# Designing a minibinder for a PqqD family protein

A methionine on a loop of the target, just ahead of a short strand, lies near the middle of the site explored here. The target is a PqqD family protein from an Oscillospiraceae bacterium, and the binder has 92 residues. Every structure and every statement about binding comes from computation, not measurement.

Target sequence: MKLKYEFTVREIMGEYALVPMGESALRLNGMIITNAVGALLCEKLREEAETDELVQAVLDEFEIDEETAKHDVGEFISYLRSAQLLTE

Starting binder: PSRRERYEEAIELLLPLLEGDEAEELREALENGSEREGKRAFIRLFFKYMRRRRREANGGYEPMVPGMQFVTKIEREILRVAIEVDDELLAQ

Structure prediction before any mutation:
């Protein structure tokens, strides 16, 4: 899976804004705000990645237990799918 | 419109979204602080509002990955200015 659209990621005061760029700016009307974990996942999803790879990236970067990481990554992916932001 | 005009417009859009004490804090910073202090307060209070809206949408719960928060039209206009202002502050 991979993000369908291109984004610039901007960190401002501990929040992360995903700002559509290029052709994506013409097709998206929304900006998205997330946290550091969400920003990491979006960076990994600039290229093709699987759920296990995403969970491992979170475990490598953050002090979070595996069960929580699996759940939260799964919820994040489900949210992106429902918003039609993923290519499969 | 000029950068100053967009900034002033964004302040006017943000003030109604803030709680009374937050709006007073912003006005004080803009009136009595340096330009830099006012801009920092603007950005900080905007993101404080955005975090509050996110918590309210999630029933008060803040998960490790709270999901993506799409911004409203008004919030998008404020956010665009917040990014421009943050760029200015970093360049100084």
């Amino acid at each position: 899976m991979k993000l369908k659209y291109e984004f610039t990621v901007r960190e401002i005061m501990g929040e992360y804004a995903l700002v559509p760029m290029g052709e994506s700016a013409l097709r998206l009307n929304g900006m998205i705000i997330t946290n550091a974990v969400g920003a990491l996942l979006c960076e990994k999803l600039r290229e093709e990645a699987e759920t296990d790879e995403l969970v491992q990236a979170v475990l490598d970067e953050f002090e979070i237990d595996e069960e929580t990481a699996k759940h939260d990554v799964g919820e994040f992916i489900s949210y992106l799918r429902s918003a039609q932001l993923l290519t499969e | 419109p000029s950068r100053r005009e967009r900034y002033e417009e964004a302040i006017e859009l943000l003030l109604p979204l803030l709680e009374g004490d937050e709006a007073e804090e912003l006005r004080e910073a803009l009136e009595n602080g340096s330009e830099r202090e006012g801009k920092r307060a603007f950005i900080r209070l905007f993101f404080k509002y955005m975090r509050r809206r996110r918590r309210e949408a999630n029933g008060g719960y803040e998960p490790m990955v709270p999901g993506m928060q799409f911004v409203t039209k008004i919030e998008r206009e404020i956010l665009r200015v917040a990014i421009e202002v943050d760029d200015e502050l970093l360049a100084q």

That methionine is the target's Met31. At the start, the binder's strand pairs with the target's backbone at Met31 and Ile33, and the loop before it reaches the target's helices. Binder helices 3 and 4 meet target residues including Arg10, Ile12, Met13 and Glu15. Every change is made in the binder, on the best design so far.

## Design 1

In the computational model, does Arg44Lys + Phe47Leu + Ala82Asp tighten or loosen the complex? It loosens it greatly, leaving no reliable pose. In helix 3, Arg44 had rested on target Met13, and Phe47 on target Ile12 and Glu15. Shrinking the ring while placing a charge near oily Ile12, from position 82 in helix 4, may be costly.

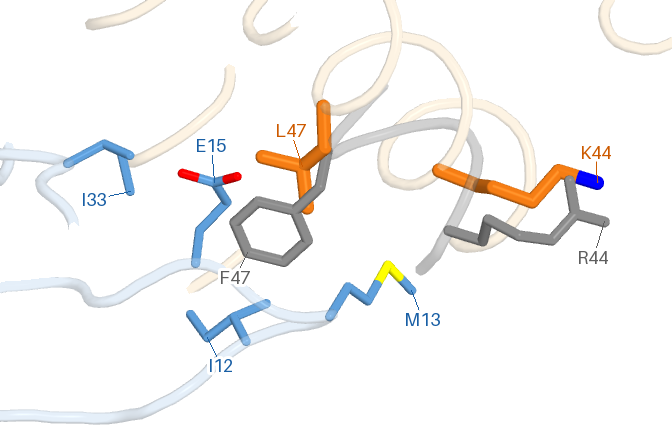
Phe47Leu and Arg44Lys near target Ile12, Met13, Glu15 and Ile33, with old side chains gray, new ones orange and target residues blue. Here and below, any dashes link polar atoms that lie close in one sampled model; a bond that most other predictions lack is treated as absent in the text.

## Design 2

Might Tyr49Arg + Met64Pro + Phe70Met be expected to bind more poorly? No, binding should be similar, and the starting binder stays. Loop residue 64 keeps its backbone hydrogen bond to target Asn35 but leaves Val37 and Ile64. Strand residue 70 keeps target Ile32 but loses Tyr79, and position 49 makes no lasting contact. The lost packing seems dispensable.

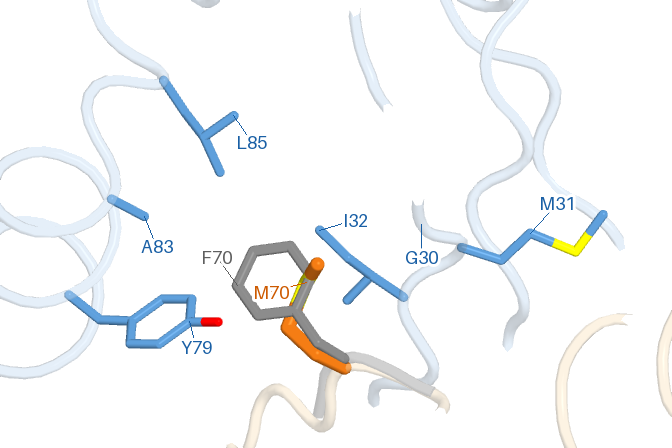
Phe70Met near target Met31, Ile32 and Tyr79.

## Design 3

Is predicted binding enhanced by Gly67Glu + Ala82Ile? Yes, and both changes carry forward. Both old residues only grazed the target. Now loop residue Glu67 makes a backbone hydrogen bond with target Thr34, and the larger Ile82 reaches target Ile12. Binder Pro66 gains contacts while Met64 loses some, so either change could be responsible.

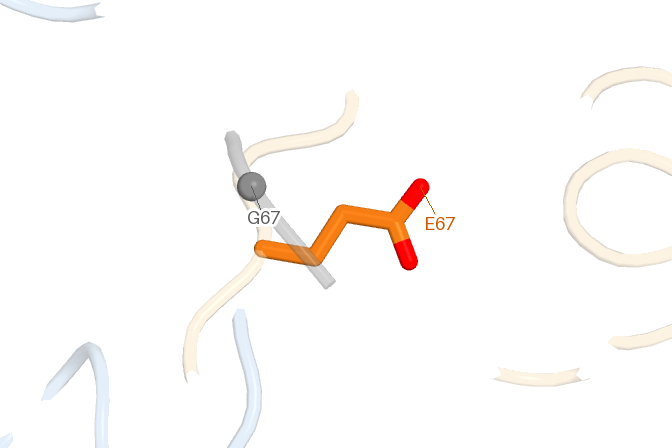
Gly67Glu, with no target residue near enough to draw.

## Design 4

If Val65His + Val71Phe + Ile83Leu were made, would the binder lose grip? Yes, it is predicted to lose a great deal, with no dependable pose. Val65 had lain against target Asp72, Val71 against Met31 and Ile33, and Ile83 only brushed the target. A bulky ring at 71 might prise the paired strands apart.

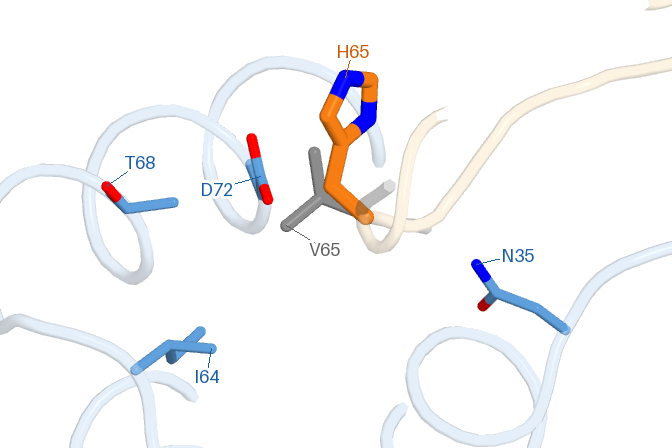
Val65His near target Asn35, Ile64 and Asp72.

## Design 5

Would Arg40Gln + Pro66Arg + Gln69Lys outcompete the best design so far? No, it is predicted to lose. Arg66 gains a salt bridge to target Glu15 but abandons Val37, Leu41, Asp72 and Phe76, a largely oily patch that suits proline better. Lys69 loses the backbone pairing with target Ile33, and Gln40 draws back from Met13.

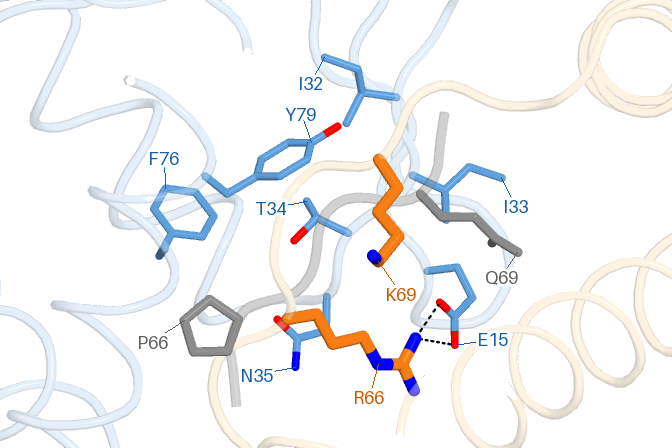
Pro66Arg and Gln69Lys near target Glu15, Ile33, Asn35 and Phe76.

## Design 6

In the model, does Val65Leu + Pro66Val + Arg76Thr tighten or loosen the complex? It tightens it, and all three changes stay. The longer Leu65 adds packing on target Val37 and Ile64 and a backbone hydrogen bond with Asp72. Val66 still covers target Val37, Leu41 and Phe76. In helix 4, Thr76 gives up a hydrogen bond to target Asn29 and settles against Gly30 and Met31. Fuller nonpolar packing plausibly helps.

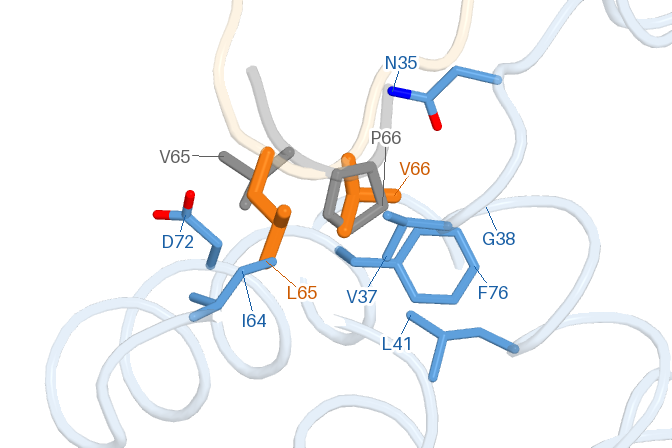
Pro66Val and Val65Leu near target Val37, Leu41, Ile64, Asp72 and Phe76.

## Design 7

Might Phe47Leu + Arg54Met + Phe70Leu be expected to bind more poorly? Yes, poorer binding is expected. Leu47 picks up target Met13 but loses Ile33, as does binder Met50, although Met54 now reaches it. Leu70 trades packing on target Ile32, Tyr79, Ala83 and Leu85 for a backbone hydrogen bond. Since the ring at 70 seemed dispensable earlier, position 47 is the likelier cause.

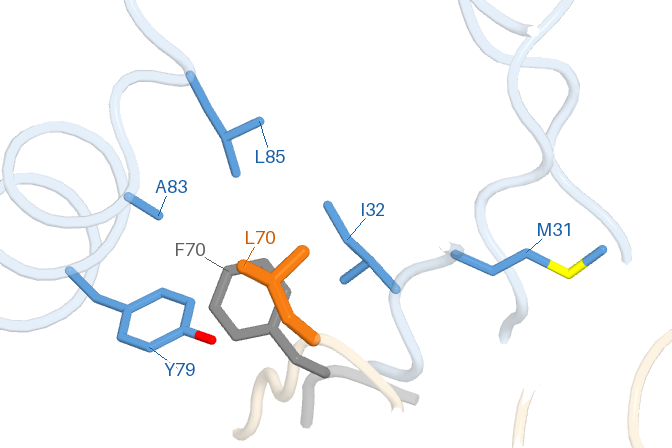
Phe70Leu near target Ile32, Tyr79, Ala83 and Leu85.

## Design 8

Is predicted binding enhanced by Phe47Gln + Arg51Lys + Ile83Val? No, it is sharply diminished, and the model finds no convincing pose. Phe47 had covered target Ile12, Glu15 and Ile33, Arg51 had formed a salt bridge with Glu15, and Ile83 had touched Met31. Polar glutamine is probably a poor cover for two isoleucines.

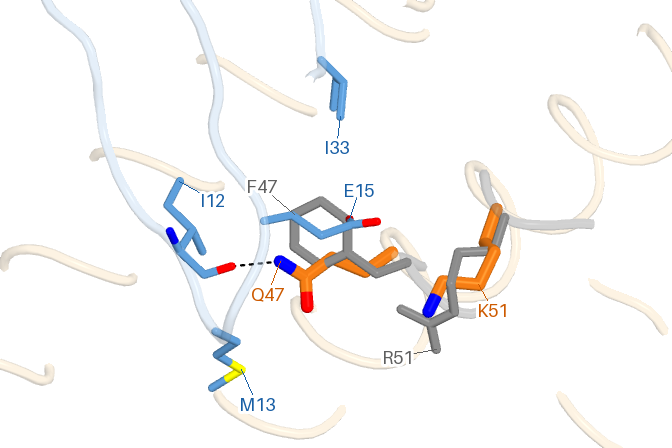
Phe47Gln and Arg51Lys near target Ile12, Glu15 and Ile33.

## Design 9

Would the binder lose grip with Arg44Ile + Arg51Tyr + Asp86Ile? Yes, its modelled grip loosens severely. Two salt bridges vanish, from binder 51 to target Glu15 and from binder 86 to target Arg10. Ile44 gains target Met13 and Ile86 keeps Ile12, but binder residues 40 and 82 lose those same partners. Uncharged side chains apparently cannot make up for the ion pairs.

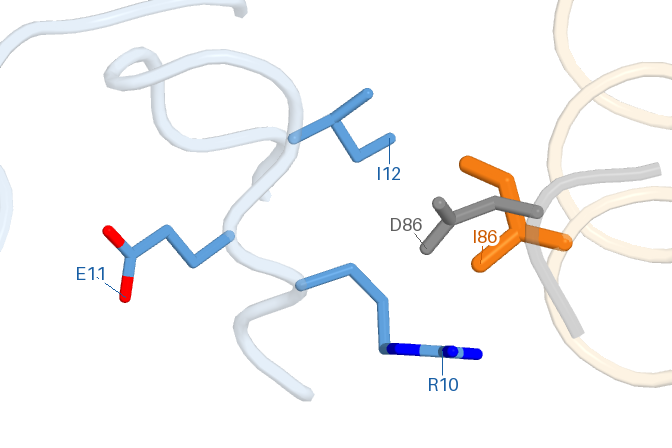
Asp86Ile near target Arg10, Glu11 and Ile12.

## Design 10

Would Glu67His + Gln69Asn + Asp86Glu outcompete the best design so far? No, it is expected to lose. Asn69 preserves the pairing with target Ile33, while His67 keeps a backbone hydrogen bond with Thr34 but loses the one with Asn35. Glu86 retains its charge yet no longer pairs with target Arg10, suggesting that length matters too.

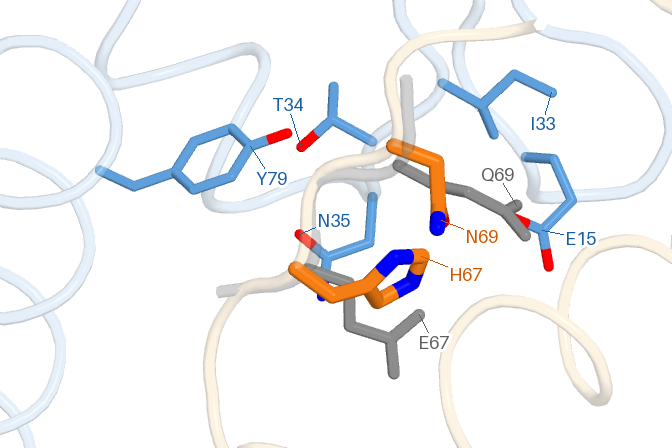
Glu67His and Gln69Asn near target Ile33, Thr34 and Asn35.

## Design 11

Does Phe70Trp + Ile82Phe tighten or loosen the modelled complex? It loosens it drastically, and no trustworthy pose emerges. Phe70 had fitted among target Ile32, Tyr79, Ala83 and Leu85, and Ile82 against Ile12. Both replacements are larger, so crowding at either spot is plausible.

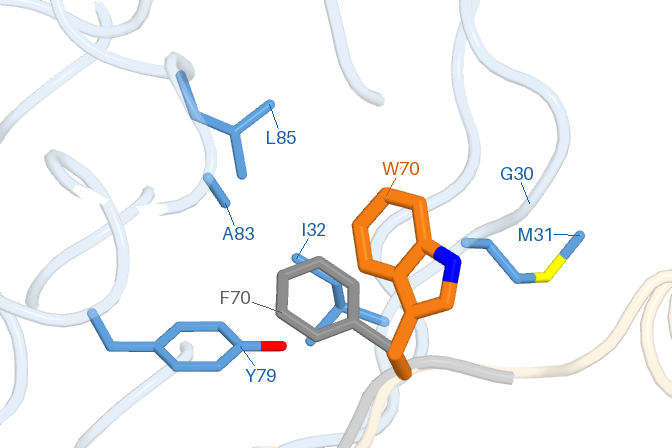
Phe70Trp near target Ile32, Tyr79, Ala83 and Leu85.

## Design 12

Might Leu65Met + Phe70His + Arg80Lys be expected to bind more poorly? Yes, it should be weaker. Met65 reaches target Val58 but drops the backbone hydrogen bond with Asp72. The more polar His70 leaves the oily patch around target Ile32 and Tyr79, and Lys80 in helix 4 slips away from Met31. Any of these losses could contribute.

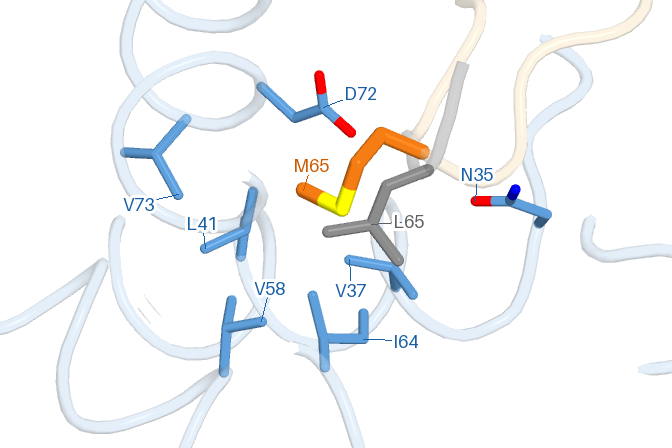
Leu65Met near target Val37, Val58, Ile64 and Asp72.

## Design 13

Is predicted binding enhanced by Glu56Arg + Phe70Ile + Val71Ala? Yes, and this becomes the best design so far. Ile70 packs only on target Tyr79, Ala71 keeps just its backbone pairing with Met31, and position 56 stays out of contact. New hydrogen bonds join binder Glu67 to the backbone of target Asn35, and binder Thr76 to that of Met31. Smaller side chains may let the backbones sit closer.

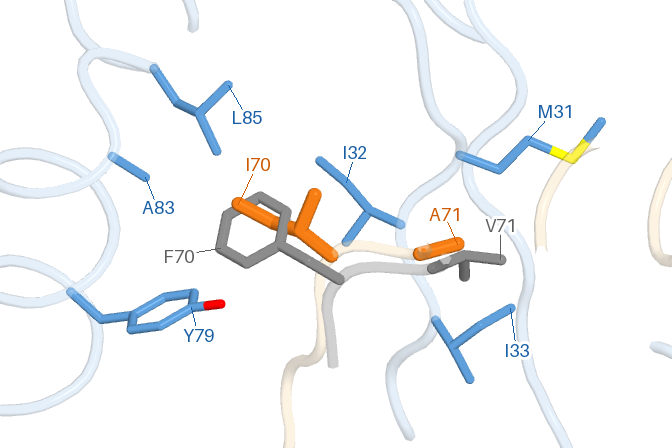
Phe70Ile and Val71Ala near target Met31, Ile32, Ile33 and Tyr79.

## Design 14

Would the binder lose grip with Leu65Val + Met68Pro + Thr76Ala? Yes, a looser hold is predicted. Val65 loses target Ile64 and Asn35, Pro68 in the strand loses Ile32, and Ala76 lacks the hydroxyl to bond with the Met31 backbone. Binder Val66 also lifts off target Val37, Leu41 and Phe76. New contacts from binder Met64 apparently do not compensate.

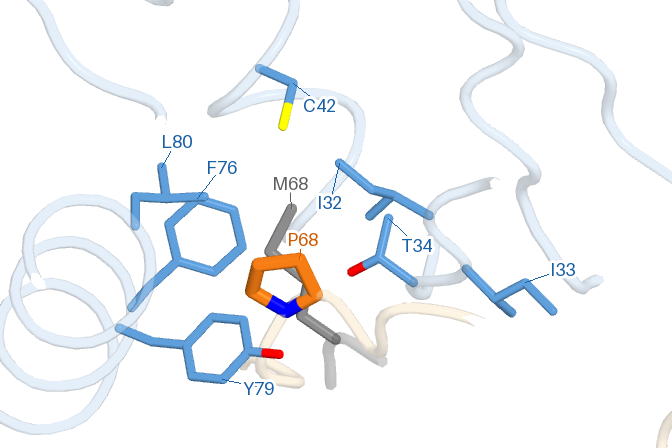
Met68Pro near target Ile32, Phe76, Tyr79 and Leu80.

## Design 15

Would Met64Pro + Glu67Val outcompete the best design so far? Plausibly not; they look evenly matched in the model, so neither change is kept. Position 64 only skims target Asp72 either way. Val67 still makes backbone hydrogen bonds with target Thr34 and Asn35, suggesting that glutamate's charge is not essential.

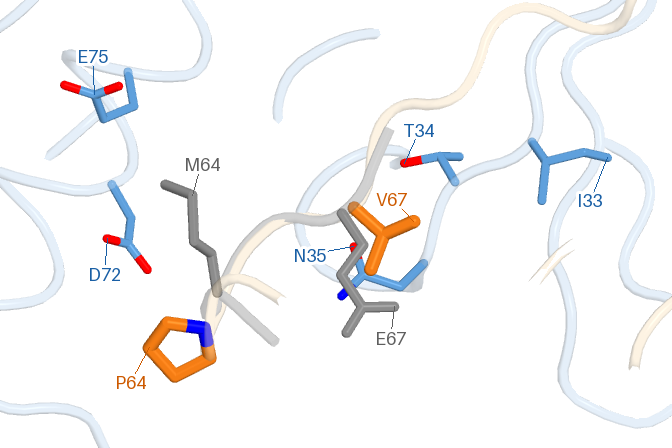
Glu67Val and Met64Pro near target Thr34, Asn35 and Asp72.

## Design 16

In the model, does Arg54Leu + Tyr61Arg + Met64Gly tighten or loosen the complex? It tightens it, and these changes carry forward. Positions 54 and 61 have no lasting target contact before or after, and 64 still only grazes target Asp72. Binder residues 66, 68 and 70 each shed a contact, so the contacts do not explain the gain.

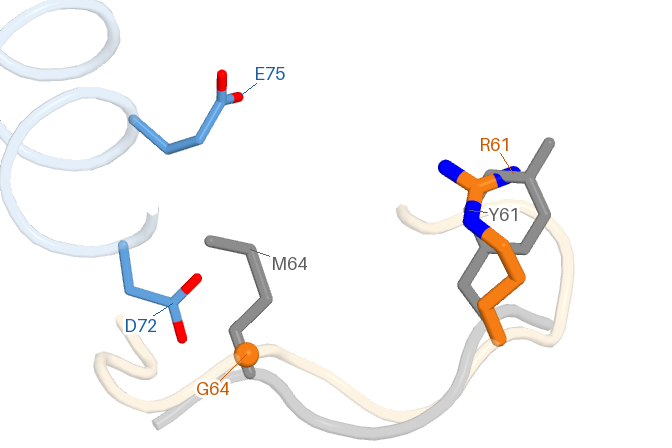
Met64Gly and Tyr61Arg with target Asp72 and Glu75.

## Design 17

Might Phe47Asn + Arg80Ile be expected to bind more poorly? Yes, far more poorly. Asn47 hydrogen-bonds to the backbone of target Ile12 but gives up the ring's packing on Ile12 and Ile33. Position 80 hardly meets target Met31 in either form, which points to the lost ring as the probable cause.

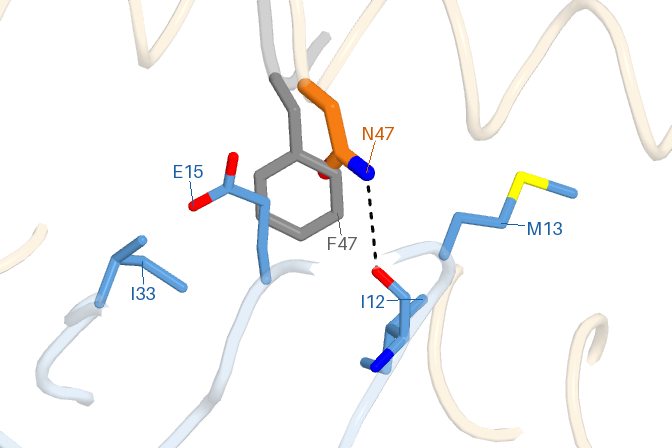
Phe47Asn near target Ile12, Glu15 and Ile33.

## Design 18

Is predicted binding enhanced by Phe47Val + Met50Phe + Glu67Tyr? No, it is greatly diminished. Val47 touches only target Met13, and Phe50 keeps methionine's contact with Ile33. Tyr67 gains a hydrogen bond to target Glu15 but loses the backbone bonds with Asn35. A ring at 50 seemingly cannot replace the one at 47.

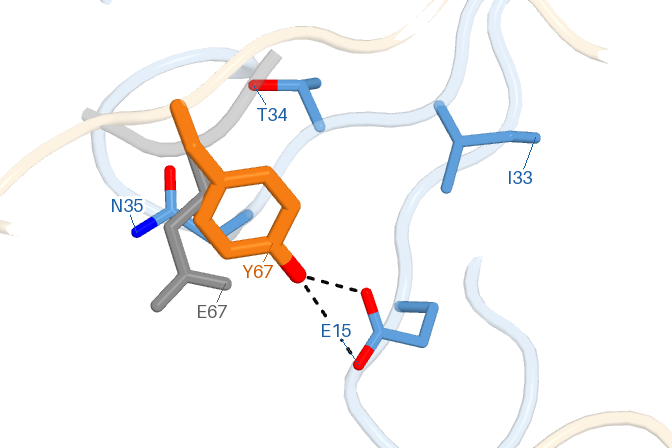
Glu67Tyr near target Glu15, Ile33, Thr34 and Asn35.

## What this target wants

Design 16 is the best overall. It combines the changes from designs 3, 6, 13 and 16 and is predicted to bind far better than the starting binder, with a confidently modelled interface.

Final binder: PSRRERYEEAIELLLPLLEGDEAEELREALENGSEREGKRAFIRLFFKYMRRRLRRANGGREPGLVEMQIATKIETEILRVIIEVDDELLAQ

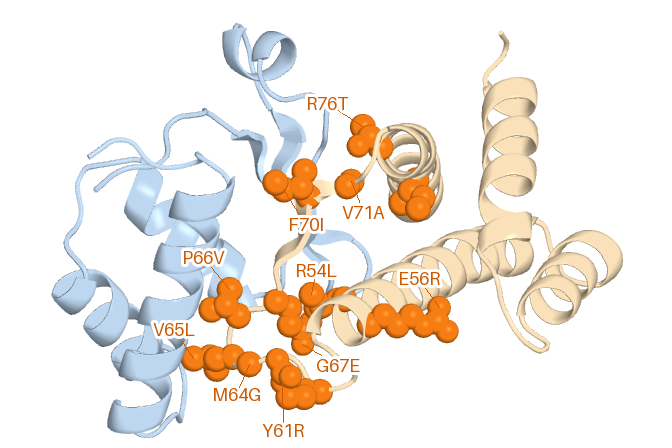
The final complex, with the target pale blue, the binder pale orange and side chains that differ from the start as orange spheres.

The predictions favor an oily core flanked by salt bridges. Binder Phe47 covers target Ile12 and Ile33, and every design replacing it fares worse, though always with other changes. Binder Ile82 also meets Ile12, while Leu79 and Ile83 meet Met31. Binder Arg51 pairs with target Glu15, and Asp86 and Asp87 with Arg10.

They also favor backbone pairing from binder 69 and 71 to target Ile33 and Met31, with modest side chains such as Ile70 and Ala71 and a hydroxyl from Thr76 nearby. Nonpolar Leu65, Val66 and Met68 suit the target surface around Val37, Phe76 and Tyr79. Positions 64 and 67 look more tolerant.

The models argue against smaller or polar residues at 47, larger rings at 70, 71 or 82, arginine at 66, and broken salt bridges. Because changes always come in groups, each of these preferences remains an inference.